# Tuning a helical minibinder against a PTS nitrogen regulatory IIA protein

The target was the PTS system nitrogen regulatory IIA component from Alphaproteobacteria, possibly one domain of the full protein.

Target sequence: MPNLGELLRPNSVIYRVKGVGRKEVLANLAKLAADAFGADQSLVYENALAREALGGTGVGDGVAVPHARIKDLEKSCGVFALLETPVDFEAPDGKPADLVFLLLSPEDSGADHLKALAKITRALRQPNLRASLRAARSSEALLAVLTAVEREEVA

Starting binder, 87 residues: EEEEEDEEDEEFSDALREAIRKFYAIAENIFIKVNFLLLEFEELRERGEGSEKADEELVRMFAAILIQFARQFAAVFEEVLRELRRQ

A model of the two together, with the target as the first chain:
């Protein structure tokens, strides 16, 4: 079962990403996925956007978890961004998202895809984690906060 | 005879398979939204921060999720019905 540290690399976590709408945010995140993991940038963007078009992936309290299954991706991977300006992802509470975790999974990931989504949402529902992420001033700080979640799960 | 039916069945089967795939994608997303909402509400209650206002907001957010789910699900299968009628 993937954990947040196994999904992330230092260059897939980014501070102050710009975008005025979901399309622009997803395009930026697809570029980061390509840079960090060698993922097919166009395929990531197209599949994430198509998934988002079925219904926005905002979960509430400024959190969104866009996601997609990607042909020829070998391992699940994630891109996390703190957005400079919050963007609407159709969250049930009507709040736009500034904490965005893009999950990419292999097409044949089966249950691991849903397990990863559940793990991400469980972590990001914690108010202290969200506050720590919003207080971070660098990509390195964001990564440190996200990887600290794994120590709590072990206990 | 059967060759013509097999081609039409295959096209409909592809459309239906895609619709089912979309259904599961929608279901995954809505389940995660509900799960996120319920866990946060339980945390507020444990901290003694519950209120009539918080309960009303929770109900409103559940309703929003249900409306989203109904609309997204219906749209997927309306597409399938349109494909059937094109033939």
């Amino acid at each position: 079962m993937p954990n947040l540290g196994e999904l992330l690399r230092p260059n897939s976590v980014i501070y102050r990403v710009k975008g005025v709408g979901r399309k622009e945010v997803l395009a930026n995140l697809a570029k980061l996925a390509a840079d960090a993991f060698g993922a097919d940038q166009s395929l990531v963007y197209e599949n994430a956007l198509a998934r988002e078009a079925l219904g926005g992936t905002g979960v509430g309290d400024g959190v969104a978890v866009p996601h997609a299954r990607i042909k020829d991706l070998e391992k699940s991977c994630g891109v996390f961004a703190l957005l400079e300006t919050p963007v609407d992802f159709e969250a049930p509470d009507g709040k736009p998202a500034d904490l965005v975790f893009l999950l990419l999974s292999p097409e044949d990931s089966g249950a691991d895809h849903l397990k990863a989504l559940a793990k991400i949402t469980r972590a990001l529902r914690q108010p202290n984690l969200r506050a720590s992420l919003r207080a971070a001033r660098s990509s390195e700080a964001l990564l440190a906060v996200l990887t600290a979640v794994e120590r709590e799960e072990v206990a | 005879e059967e060759e013509e039916e097999d081609e039409e069945d295959e096209e409909f089967s592809d459309a239906l398979r895609e619709a089912i795939r979309k259904f599961y994608a929608i279901a995954e997303n809505i389940f995660i939204k509900v799960n996120f909402l319920l866990l946060e509400f339980e945390e507020l209650r444990e901290r003694g921060e519950g209120s009539e206002k918080a309960d009303e907001e929770l109900v409103r957010m559940f309703a929003a999720i249900l409306i989203q789910f109904a609309r997204q699900f219906a749209a997927v299968f309306e597409e399938v019905l349109r494909e059937l009628r094109r033939q």

The site centred on a target loop, G55 to D61, and neighbouring strand residues. Beside it ran a helix bearing L114, L117, A118, T121, R122 and R125, while R51, L54, R69 and a second loop, E90 to D93, formed the margins. The binder laid its first helix across this surface, and its second helix reached the E90 loop and the target's L54 and G55.

All structures and effects on binding described here were computed, and none was measured in a laboratory. Each trial was compared with the parent sequence, meaning the best design up to that point.

## Trial 1: I32L and Q68D

The binder's I32, on the first helix, sat against the target's V59, L117 and T121. Its Q68, on the second, made a hydrogen bond to the backbone of target E90. The I32L/Q68D variant was predicted to keep the affinity of the parent sequence and was not adopted.

Leucine retained all three neighbours and added the target's V65, while the shorter aspartate found no lasting partner. Either both mutations were harmless or a small gain offset a small loss.

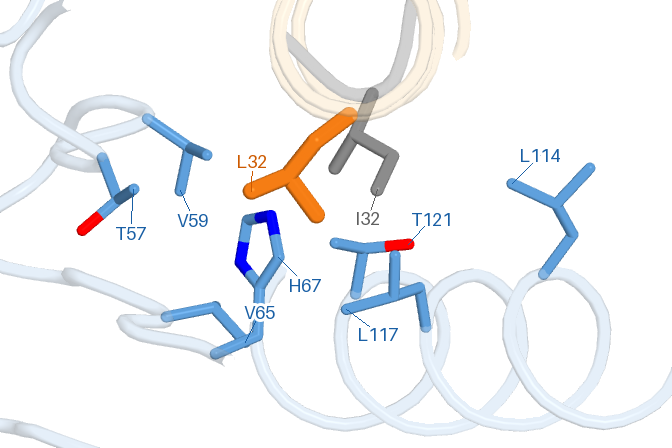
I32L near target V59, V65, L117 and T121, with the old side chain in gray, the new one in orange and target residues in blue. These views use one predicted model apiece and draw its polar contacts as dashes; some don't hold up in repeat predictions, and the text doesn't count them.

## Trial 2: I32T and M61F

Binder I32 was changed again, together with M61, which lay on the second helix against target P92 and D93. Following I32T and M61F, predicted binding was essentially unaltered, and the parent sequence stayed.

The smaller, more polar threonine only grazed the isoleucine's three partners, and phenylalanine kept D93 but lost P92. The contacts did not explain why this thinner packing cost so little.

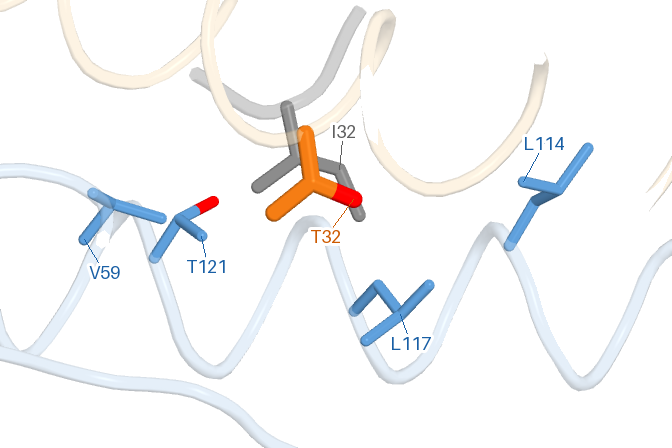
I32T with target V59, L114, L117 and T121.

## Trial 3: E40K

The binder's E40, on the first helix, placed its carboxylate close to that of target D61. The predicted outcome of E40K was a gain in binding, and this variant became the parent sequence.

Lysine formed a salt bridge with D61. Reversing the charge probably helped twice over, by removing a repulsion and putting an attraction in its place. The gain came even though binder F36 lost its contact with target T121.

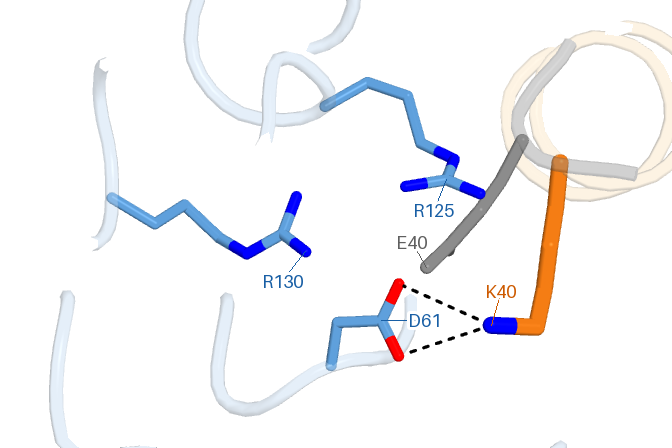
E40K with target D61, R125 and R130.

## Trial 4: A25F

Binder A25, on the first helix, rested against target R51 and hydrogen-bonded to it through the backbone. With A25F introduced, binding was expected to stay about the same, so the mutation was left behind.

The ring touched target R51 and L54, but the hydrogen bond was no longer seen. This edge of the site apparently had room for a large side chain without rewarding it.

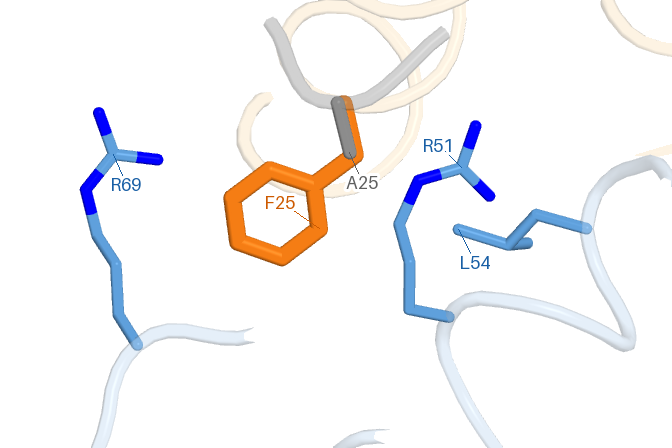
A25F with target R51, L54 and R69.

## Trial 5: F31H and Q72M

The binder's F31, on the first helix, leaned on target L114, and its Q72, on the second, lay against target L54 and G55. The prediction flagged F31H with Q72M as a loss of affinity, and the pair was discarded.

Histidine made no persistent contact, whereas methionine kept both of the glutamine's neighbours. Elsewhere, binder N29 lost touch with target T57, and binder K33 exchanged a hydrogen bond to the backbone of target E90 for one to G58. Either mutation, or this shift along the loops, could have been responsible.

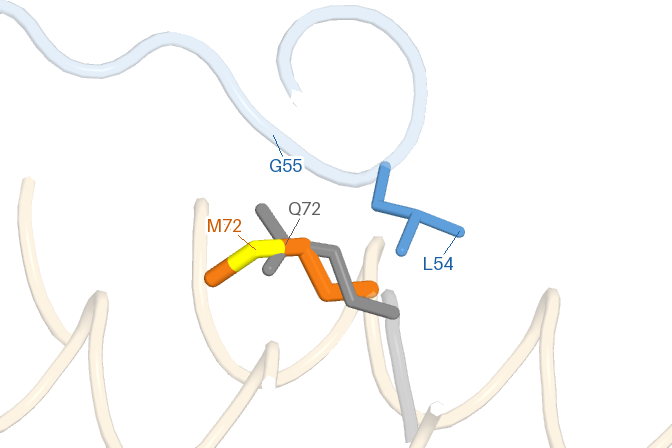
Q72M with target L54 and G55.

## Trial 6: K33E and Q68K

Binder K33, on the first helix, tied the two target loops together, donating hydrogen bonds to the backbones of G56 and E90 and lying against P92. Binder Q68 also bonded to the E90 backbone. When it came to K33E with Q68K, predicted binding got far worse, and the parent sequence was kept.

The binder could no longer be placed reliably, so there were no new contacts to read. A lysine ammonium group suits exposed backbone carbonyls, which a glutamate would repel. That was a plausible cause, although Q68K may have contributed.

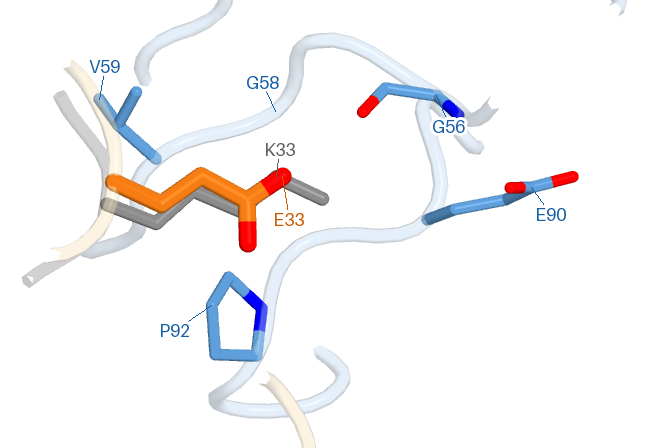
K33E with target G56, G58, V59, E90 and P92.

## Trial 7: E28F and K33Q

The binder's E28, on the first helix, formed a salt bridge with target R69 and touched L114, while its K33 held the two loops as before. The E28F/K33Q variant was predicted to lose a great deal of affinity and was dropped.

Again no trustworthy binding mode emerged. Phenylalanine cannot form the salt bridge, and glutamine is shorter than lysine and uncharged. Both variants lacking K33 had fared very badly, which suggested an anchoring role, but each carried a second mutation.

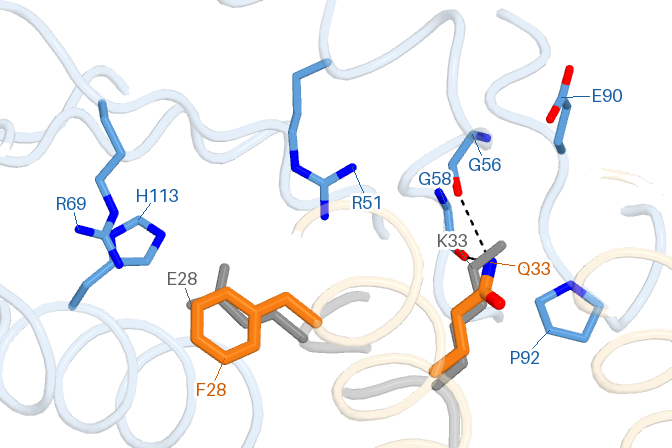
K33Q and E28F with target R51, G56, G58, R69, E90 and P92.

## Trial 8: L39F

Binder L39, on the first helix, nestled against target R122 and R125, whose long aliphatic stems can pack with a nonpolar side chain. Following L39F, computed binding was about the same, and the leucine was retained.

Phenylalanine kept R125 and swapped R122 for Q126, while binder F36 regained target T121. It looked like an even trade between two hydrophobic residues.

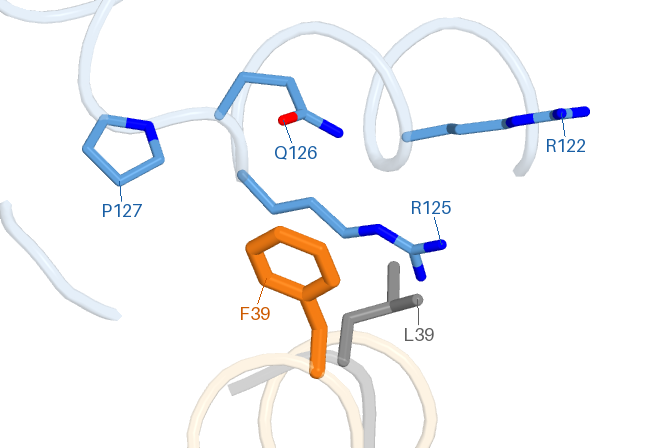
L39F with target R122, R125, Q126 and P127.

## Trial 9: L39R

The same binder leucine, beside target R122 and R125, was next replaced by arginine. The computed outcome of L39R was a loss of binding, so it was not carried forward.

The new side chain still touched R125 but brought a positive charge close to it, and the R122 contact disappeared. Since phenylalanine had also given up R122 without penalty, repulsion was the likelier cause.

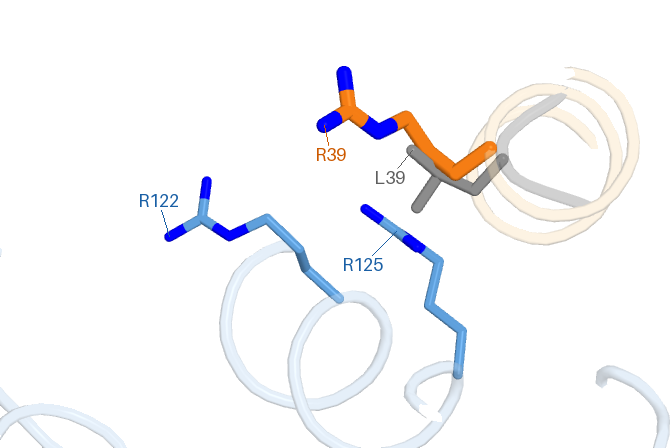
L39R with target R122 and R125.

## Trial 10: F36M and L39Y

The binder's F36, on the first helix, lay between the target's V59, G60 and D61 on one side and R125 on the other. Binder L39 met target R122 and R125. With F36M and L39Y introduced, binding was predicted to weaken, and the parent sequence stood.

Methionine kept V59 and R125 and reached V63, but lost G60 and D61. Tyrosine touched R125 and P127. An aromatic ring had been tolerated at 39, so suspicion fell on F36M, since a flexible chain may cover a glycine-rich loop less well than a flat ring. A cost from the tyrosine hydroxyl could not be excluded.

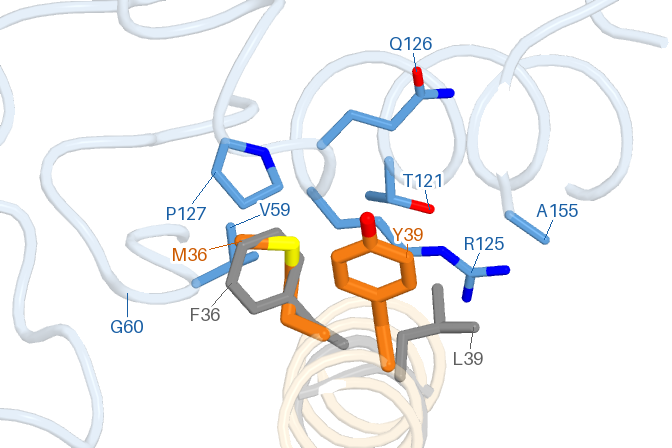
F36M and L39Y with target V59, G60, T121, R125, Q126 and P127.

## Trial 11: E1S and Q68R

Binder E1, at the N terminus, had no regular contact with the target, and binder Q68 bonded to the backbone of target E90. The calculation flagged E1S with Q68R as weakening binding, and neither was kept.

Serine remained unengaged, while arginine formed a salt bridge with E90. However, binder K33 switched its hydrogen bond from target E90 to G58, and binder N29 and Q72 lost target T57 and L54, respectively. The long cation may have disturbed more than its salt bridge repaid, though it was not tested alone.

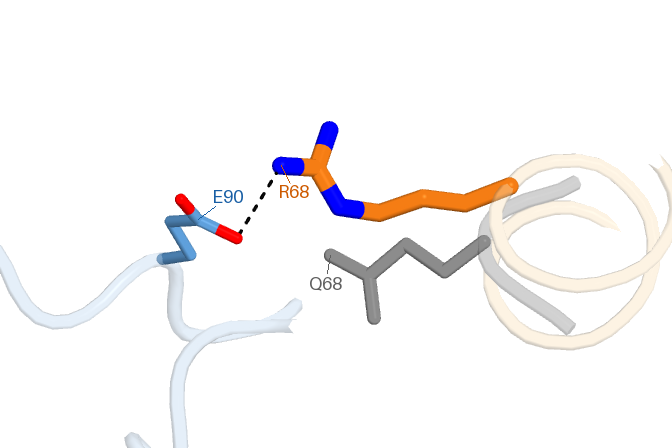
Q68R with target E90.

## Trial 12: R47Y

The binder's R47, late in the first helix, made no sustained contact with the target. As for R47Y, predicted binding got worse, and the arginine stayed.

Tyrosine did not engage the target either, so the contacts offered no explanation.

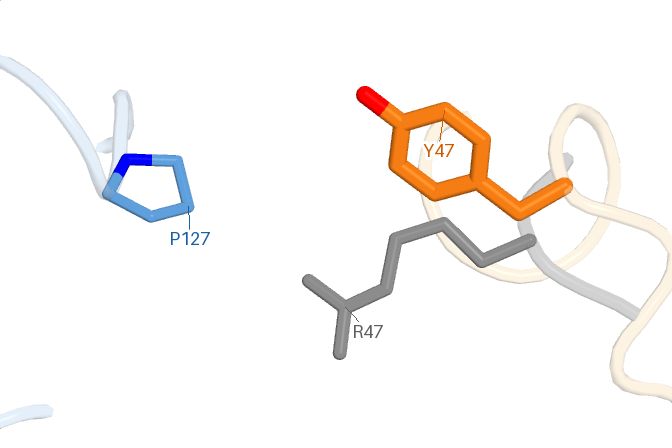
R47Y with target P127.

## Trial 13: N35L and E56A

Binder N35, on the first helix, only brushed target T121, and binder E56, on the second, had no stable partner on the target. The N35L/E56A variant was predicted to gain substantially in affinity and became the parent sequence, with E40K still in place.

Leucine settled against A118, T121 and R122 on the target helix. Binder N29, K33 and F36 also picked up target H67, V59 and V63, respectively, as though the whole helix had seated more closely. A methyl group, a threonine and an arginine stem make a better bed for leucine than for a polar amide, so N35L was the more obvious explanation. The alanine stayed clear of the target, but both new residues favor helices, and their effects were not separated.

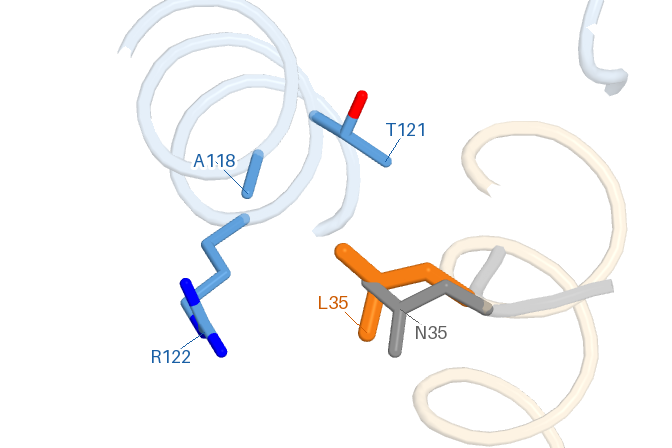
N35L with target A118, T121 and R122.

## Trial 14: N29Y and A64M

The binder's N29, on the first helix, fitted among target R51, T57 and H67 and hydrogen-bonded to the G56 backbone. Its A64, on the second, touched target P92. Following N29Y and A64M, predicted binding was sharply reduced, and both were rejected.

Tyrosine kept R51 but turned toward L54 and G55, bonding to the L54 backbone and abandoning G56, T57 and H67. Methionine scarcely met P92, and binder K40 now lay near the like charge of target R125. One or both larger side chains probably failed to fit where the compact ones had.

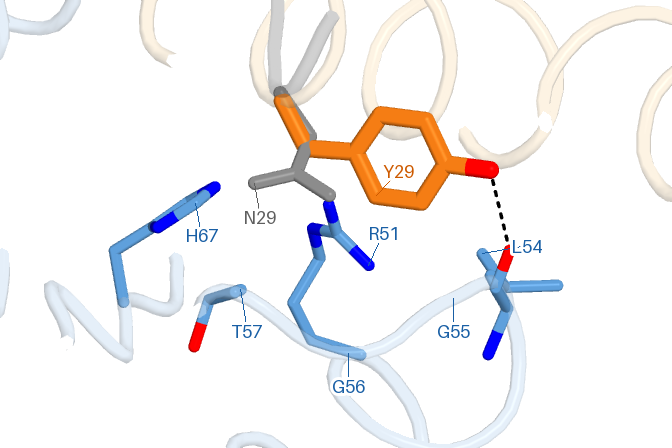
N29Y with target R51, L54, G55, G56, T57 and H67.

## Trial 15: Q68H

Binder Q68, with its hydrogen bond to the backbone of target E90, was now changed alone. The modelled outcome of Q68H was a loss of binding, so glutamine was kept.

Histidine made only glancing contact with E90, and binder N29 and K33 lost target H67 and V59, respectively. The missing hydrogen bond was probably not the whole story, because the Q68D variant had lacked it too. Variants with histidine, lysine or arginine here all fared worse, hinting that bulkier or more basic groups unsettled the neighbouring contacts.

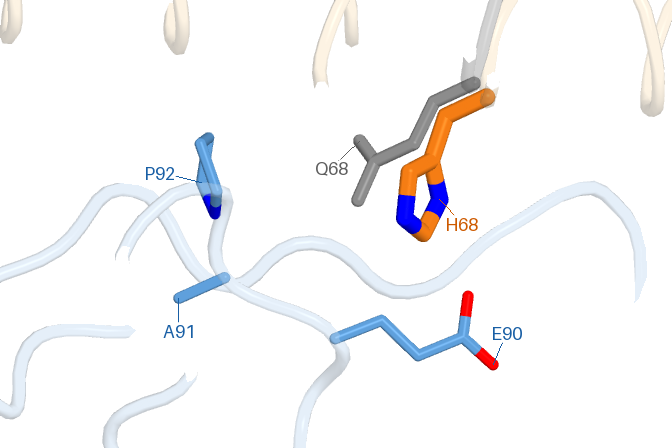
Q68H with target E90, A91 and P92.

## Trial 16: A25Q and F31S

In this parent sequence, binder A25 lay just within reach of target R51 and L54, and binder F31 rested on target L114. With A25Q and F31S introduced, binding was predicted to stay about the same, and the parent sequence was unchanged.

Glutamine touched L54, while serine lost hold of the target. Unless the two effects cancelled, the ring at 31 was dispensable, which made its lost contact a doubtful explanation for the F31H/Q72M result.

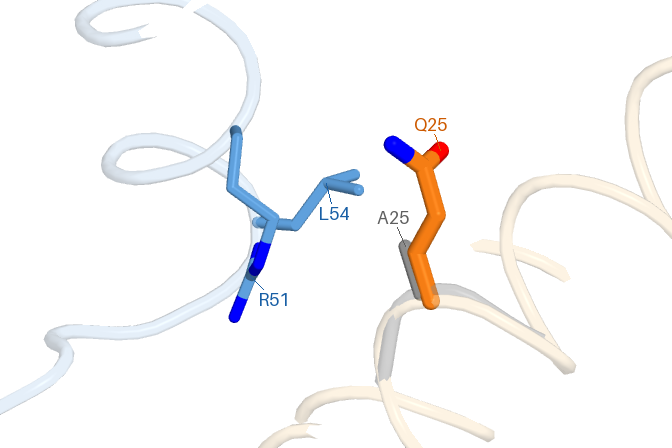
A25Q with target R51 and L54.

## The resulting design

The best design was the one from trial 13, carrying E40K, N35L and E56A. It was predicted to bind far better than the starting binder, and its interface was modelled with confidence.

Final sequence: EEEEEDEEDEEFSDALREAIRKFYAIAENIFIKVLFLLLKFEELRERGEGSEKADAELVRMFAAILIQFARQFAAVFEEVLRELRRQ

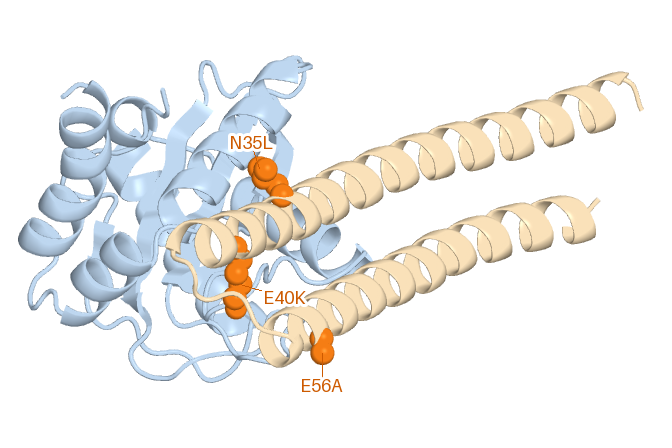
The whole final complex, with the target in pale blue, the binder in pale orange and side chains that differ from the start as orange spheres.

## What this target wants from a binder

The predictions favored a first helix with a nonpolar face at binder positions 32, 35, 36 and 39, spanning the target's V59 loop and its L117 to R125 helix. Leucine at 35 accompanied the largest gain, alongside alanine at 56. Phenylalanine appeared preferable at 36, and either leucine or phenylalanine served at 39. Positions 25, 31 and 32 were comparatively forgiving.

Around that face, the predictions favored complementary charges, most clearly lysine at binder position 40 opposite target D61. Binder E28 and E43 paired with target R69 and R125, respectively, although E43 was never varied. The exposed backbone of the target loops was best served by the binder's compact N29, its long, cationic K33 and its neutral Q68, with the evidence for the first two coming from paired mutations.

The predictions argued against an acid facing target D61, an arginine at binder position 39 beside target R125, and replacing binder K33. They also disfavored bulk at binder positions 29 and 64 together, bulky or basic residues at 68 and, for unclear reasons, tyrosine at 47.